The binder covered a largely hydrophobic surface of a DUF2505 domain-containing protein from Luteipulveratus, made up of helices, adjoining strands and loops, with charged residues at its margins. All structures were modelled rather than measured, and computation alone decided whether a change strengthened, weakened or maintained binding.

The target sequence was: MKITVDWTYDAPPAEVWAMTASKDFQDRKCKEAGAASYQTSVTADGDRTVIVATREMATDGVPEQLRAVVGRTVTITETQTWGPDRGDGSREATIQVVMKGQPVGMEGRAVSRPEGSGTRIVIDGDVKARIPLFGGRVEKAVAPVIKAAASSEAAVGREWLANAG

The starting design, a 76-residue minibinder, was: EEKEEEKKEKKEKLKKKFEKAMEEFFELFEDYKEYAKKKDGDDGDDDDDDDKGFAVFVLLMLLLSNEYEIQLRRLQ

Folding the sequences together gives this model.
Amino acid sequence: MKITVDWTYDAPPAEVWAMTASKDFQDRKCKEAGAASYQTSVTADGDRTVIVATREMATDGVPEQLRAVVGRTVTITETQTWGPDRGDGSREATIQVVMKGQPVGMEGRAVSRPEGSGTRIVIDGDVKARIPLFGGRVEKAVAPVIKAAASSEAAVGREWLANAG
Amino acid sequence: EEKEEEKKEKKEKLKKKFEKAMEEFFELFEDYKEYAKKKDGDDGDDDDDDDKGFAVFVLLMLLLSNEYEIQLRRLQ
């Protein structure tokens, strides 16, 4: 199922990129997402930058019967592979989100581009749920979760940029 | 006063949006349970497969609840 989210920052693309490519920001993003534990990395790979964020979400809110089924934590890994500045301040990335051991994930593309004196972020995702007969319904049910997560990331980024100034 | 009313209205809208999403999710989960039960027939099911099938739904509900709490906190 196709999904599109976008938002803006009041900071120029170079500042947004410095934030995005910092381990401290990626750690804070995981923390603000409610992760019980997390590990992030930002690594240069030629002219690309690879960001990996792995977070563990506690299952304490799940009834005890179902905790035996789902385990003590659920692991979510996000991988962003950013290309270089395209010459106009814009950058593009591929994004992959995987829930470990589950038939649900997202693959997509992100764009960071100049807009006025600020920056627009656009994410085009493709949510896939590999569940017979129910894949499409599950994909539809996941969309609110993804849109809420994007809204939360935008808020964290705005707070970061306001304090960095 | 008006700021406080706006926050209350935003929180109520968020709560209703979350409740609607959760209701749709529970209905989907019940439909999946019915399908999974009929698929196994009289042979009995593989316990691991049944557990994994339920796990994805439970985990998605957990994530939805987590996002609601985060958004509610940011309205404070």

The binder's first helix lay against target Phe134, Arg137 and Val138, while its second ran from target Val62 and Leu66 to Glu32 and Glu159. Below, mutated positions always belong to the binder and their contact partners to the target.

In round 1, Ala21→Asn produced much tighter predicted binding. Alanine, in the first helix, had no stable partner, whereas asparagine reached Pro144, plausibly extending the interface. Binder Leu63 and Glu67 also gained Val145, although contacts with target Ala141, Val69 and Ile76 lapsed. This variant became the running best.

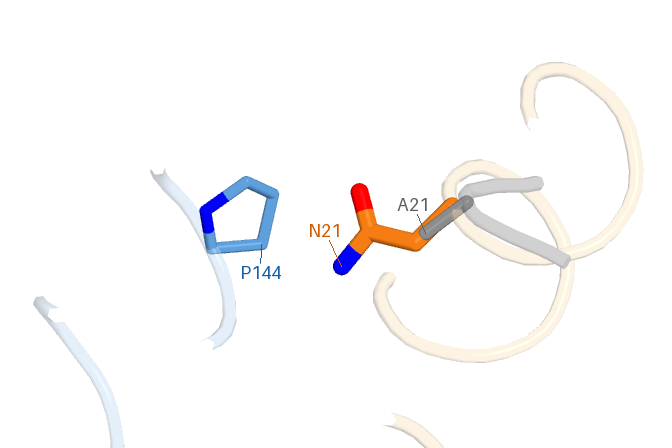
Ala21→Asn beside target Pro144, with the old side chain in gray, the new in orange and target residues in blue. Here and below, any dashes link polar atoms that lie close in one sampled model; the discussion ignores those that don't recur across predictions.

In round 2, the Asp51→Val variant's predicted binding paralleled the running best. Aspartate, in the second helix, had only grazed Val69. Valine packed against it, but binder Leu62 lost Val62, perhaps offsetting the gain. The mutation was not kept.

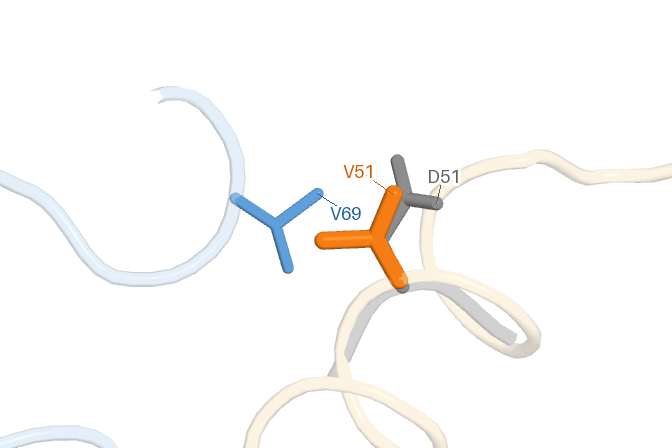
Asp51→Val beside target Val69.

In round 3, the Asn21→Asp/Asp31→Pro/Arg74→Lys variant was a far weaker predicted binder than the running best and could not be placed reliably on the target. Previously, Asn21 had touched Pro144, Asp31 had formed a salt bridge with Arg137, and Arg74 had paired with Glu32 and Glu159. Proline could both remove a bridge and disturb the first helix, while lysine offers less reach than arginine, but their effects were not separated.

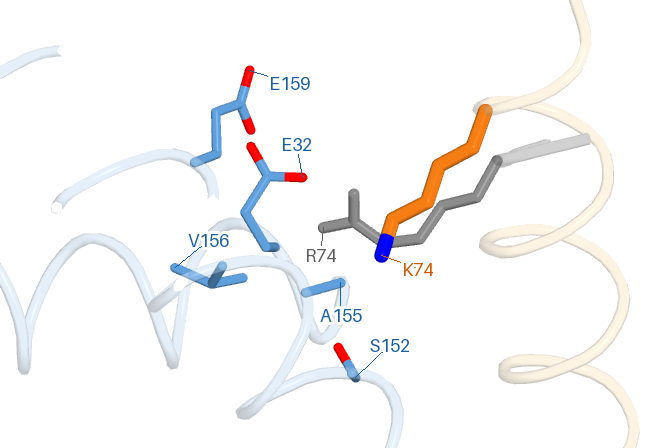
Arg74→Lys with target Glu32, Ser152, Ala155, Val156 and Glu159.

In round 4, Glu67→Lys/Gln71→Met gave much weaker predicted binding, again without a trustworthy pose. On the second helix, Glu67 had rested against Val145, Ala148 and Ala149, and Gln71 against Ala148. Reversing one charge and removing the neighbouring amide may have suited this stretch of target helix poorly.

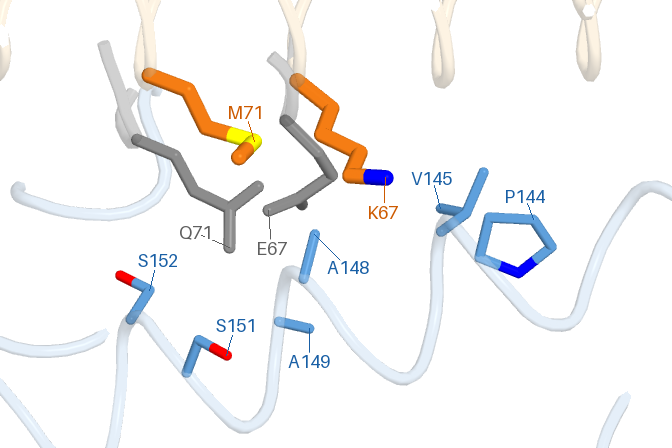
Glu67→Lys/Gln71→Met with target Pro144, Val145, Ala148, Ala149, Ser151 and Ser152.

In round 5, Leu28→His/Val56→Ala/Leu59→Val fell far short of the running best in predicted binding. Leu28 had touched Phe134, Arg137 and Val138, of which histidine retained only Arg137. Ala56 kept Pro103 and made a backbone hydrogen bond to Gln102, but lost Val104 and Ile131. Val59 preserved leucine's partners with a smaller side chain. Together, the mutations probably thinned the hydrophobic packing.

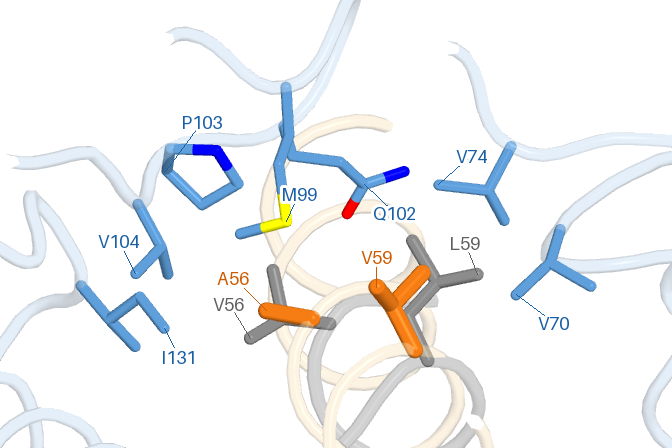
Leu59→Val and Val56→Ala with target Val70, Val74, Met99, Gln102, Pro103, Val104 and Ile131.

In round 6, the Leu28→Ala/Lys52→Ile/Leu62→Phe variant was also predicted to be a far weaker binder. Ile52 gained Pro103, and Phe62 added Met57 and Ala58 to leucine's contacts with Thr59 and Val62. However, Ala28 merely brushed Phe134, and binder Leu63 and Glu67 left Val145. Lost bulk at position 28 or crowding at 62 could have outweighed the additions.

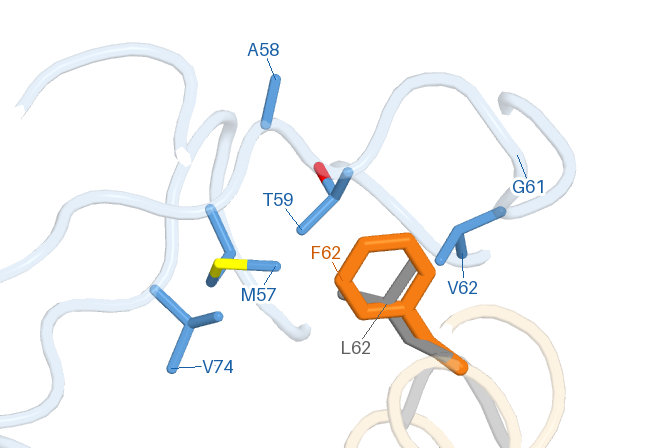
Leu62→Phe with target Met57, Ala58, Thr59, Gly61, Val62 and Val74.

In round 7, Asn21→Asp/Leu60→Ile/Glu67→Gln left predicted binding essentially unaltered and was not retained. Asp21 still met Pro144, Ile60 kept Val142 while losing Ala141, and Gln67 preserved glutamate's packing. A negative charge at 67 therefore seemed dispensable, and Asp21 was unlikely to explain round 3 by itself.

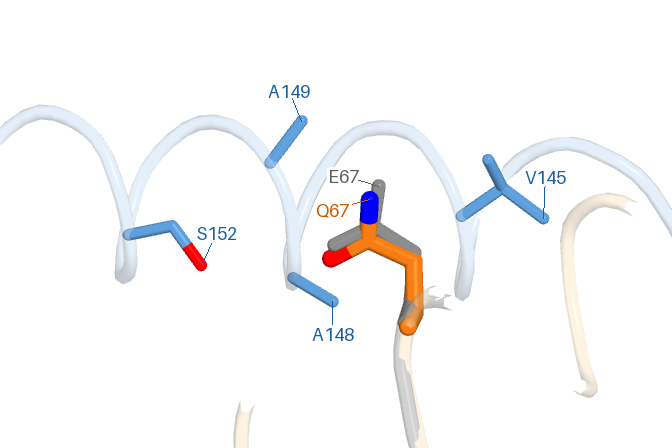
Glu67→Gln with target Val145, Ala148, Ala149 and Ser152.

In round 8, Leu60→Phe/Arg74→Ala greatly underperformed the running best in predicted binding, and no dependable complex emerged. Leu60 had fitted against Ala141 and Val142, where an aromatic ring might be too large. Alanine could not reproduce the salt bridges of Arg74. Either change might have been responsible.

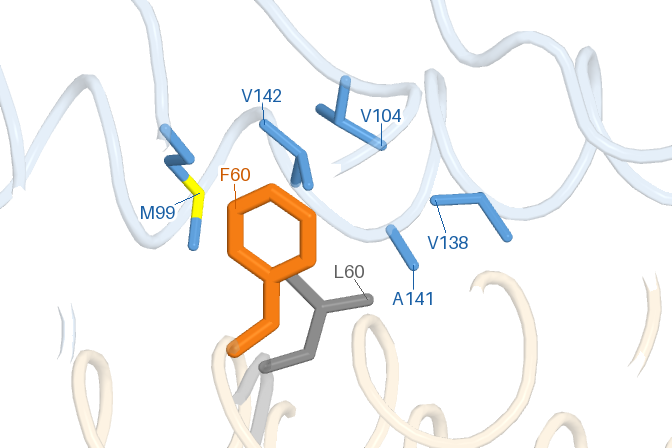
Leu60→Phe with target Met99, Val104, Val138, Ala141 and Val142.

In round 9, the Asp42→Lys variant was an equivalent predicted binder and was set aside. Neither side chain at this loop position made lasting contact with the target, which probably explained why reversing the charge mattered so little.

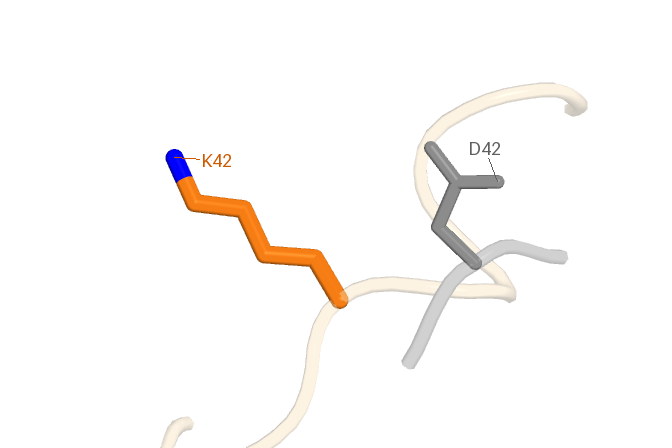
Asp42→Lys, with the old binder laid onto the new pose and no target residue near enough to draw.

In round 10, Ala55→Val/Val58→Ile/Asn66→Asp produced much weaker predicted binding. Val55 packed against Val70, which alanine had only skimmed, and Ile58 kept Val62, Leu66 and Val70. Asp66, however, lost asparagine's hydrogen bond to the Ala33 backbone. Aspartate lacks the amide's hydrogen-bond donor, making it a plausible, though not isolated, cause.

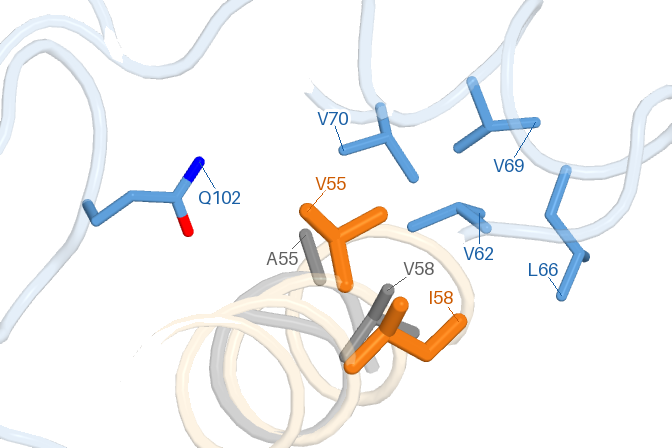
Val58→Ile and Ala55→Val with target Val62, Leu66, Val69, Val70 and Gln102.

In round 11, the Leu60→Met/Met61→Phe/Arg74→Tyr variant's predicted binding was far below the running best. Met60 exchanged Ala141 for Val138, and Phe61 settled against Val62, Pro63 and Leu66, improving on methinonine's glancing contacts. Tyr74 kept Ala155 but forfeited the salt bridges, while binder Leu59 lost Val70 and Gln102. The added packing apparently did not compensate.

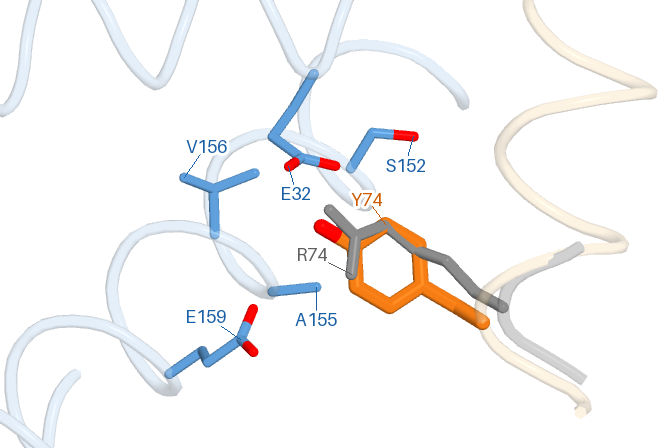
Arg74→Tyr with target Glu32, Ser152, Ala155, Val156 and Glu159.

In round 12, Asn66→Tyr alone made a far weaker predicted binder. Tyrosine packed against Met57 and hydrogen-bonded to the Ala58 backbone, but abandoned Ala33. Together with round 10, this suggested that the small amide and its particular backbone partner were hard to replace.

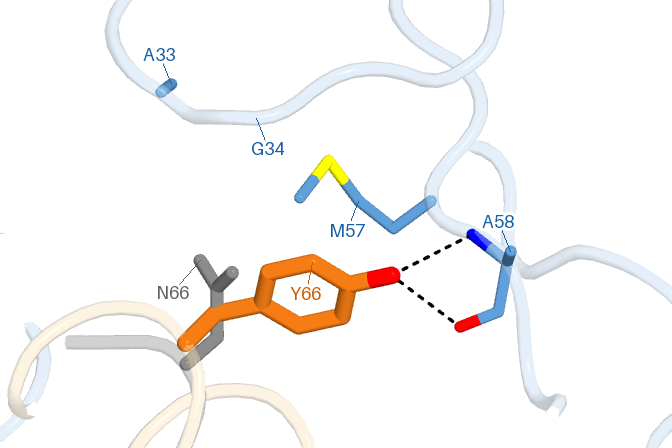
Asn66→Tyr with target Ala33, Gly34, Met57 and Ala58.

In round 13, Asp31→Glu left predicted binding about the same and was not adopted. The longer acid still touched Phe134 and formed the salt bridge with Arg137, suggesting that this site accommodated either length.

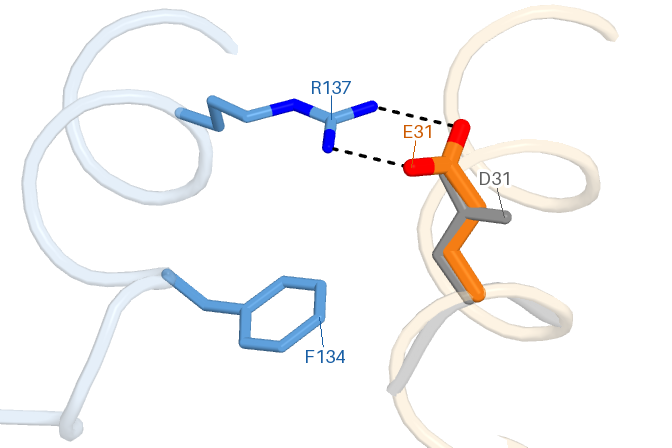
Asp31→Glu with target Phe134 and Arg137.

In round 14, Leu28→Ile/Leu64→Asn outperformed the running best in predicted binding and replaced it. Ile28 retained only Arg137, and Asn64 touched Val145 as leucine had, so the local contacts did not explain the gain. Elsewhere, binder Phe25 regained Ala141, Glu67 hydrogen-bonded to Ser152 and Gln71 to the Ala148 backbone, while some packing was lost, including Asn21 against Pro144. A shift in seating may have helped, although the Ser152 bond had also appeared in poorer variants.

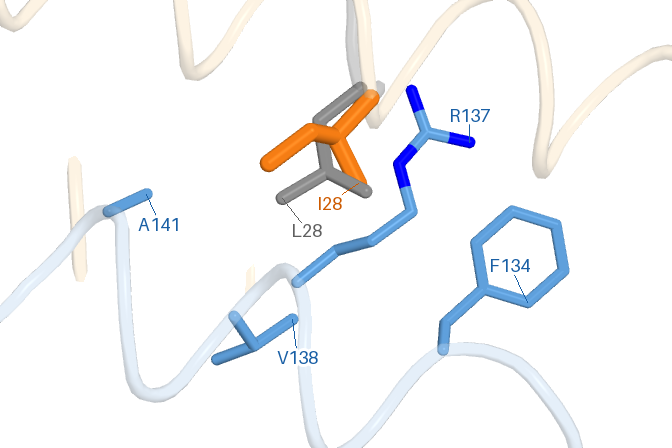
Leu28→Ile with target Phe134, Arg137, Val138 and Ala141.

In round 15, the Asp51→Leu/Phe57→Ile/Val58→Gln variant was a stronger predicted binder and was kept. Leu51 only grazed Leu66 and Val69, Ile57 gave up phenylalanine's contact with Val138, and Gln58 traded Val62 and Val70 for Pro63 while keeping Leu66. Meanwhile, binder Asn21 recovered Pro144, Phe25 gained Val142 and Ile28 reached Val138. Less bulk at 57 may have let the first helix settle closer, but no mutation could be credited individually.

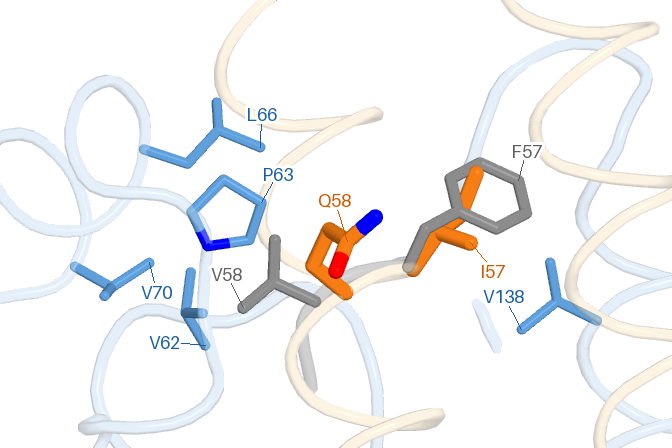
Val58→Gln and Phe57→Ile with target Val62, Pro63, Leu66, Val70 and Val138.

This design, carrying Ala21→Asn/Leu28→Ile/Asp51→Leu/Phe57→Ile/Val58→Gln/Leu64→Asn, was the best overall, with a confidently modelled interface and much stronger predicted binding than the start. Its sequence was: EEKEEEKKEKKEKLKKKFEKNMEEFFEIFEDYKEYAKKKDGDDGDDDDDDLKGFAVIQLLMLLNSNEYEIQLRRLQ

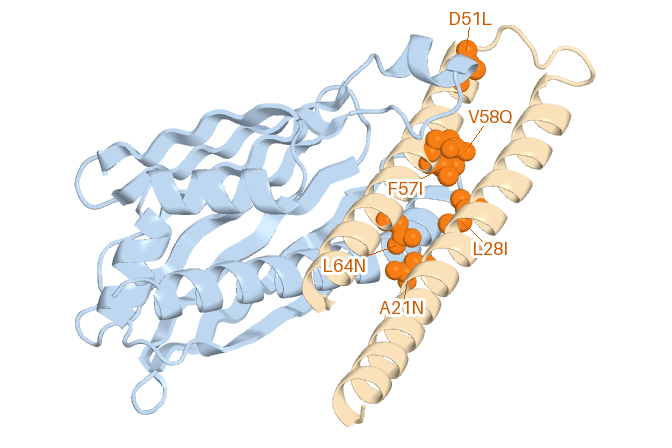
The final complex, with the target in pale blue, the binder in pale orange and side chains that differ from the start as orange spheres.

The predictions favored a hydrophobic centre with specific polar contacts around it. On the binder's first helix, this meant asparagine at 21 against target Pro144, Phe25 against Ala141 and Val142, leucine or isoleucine at 28 by Arg137 and Val138, and an acid at 31 for Arg137. On the second, aliphatic residues at 56, 59, 60 and 63 covered the target's nonpolar surface, while amides were accommodated at 58 and 64. Binder Asn66 suited the Ala33 backbone, glutamate or glutamine at 67 suited Ala148 and Ala149, and Arg74 suited Glu32 and Glu159. The predictions argued most directly against replacing Asn66 with tyrosine. With less certainty, because the mutations came in groups, they also disfavored losing Arg74, proline at 31, lysine at 67, smaller side chains at 28, 56 and 59, and aromatic rings at 60 to 62.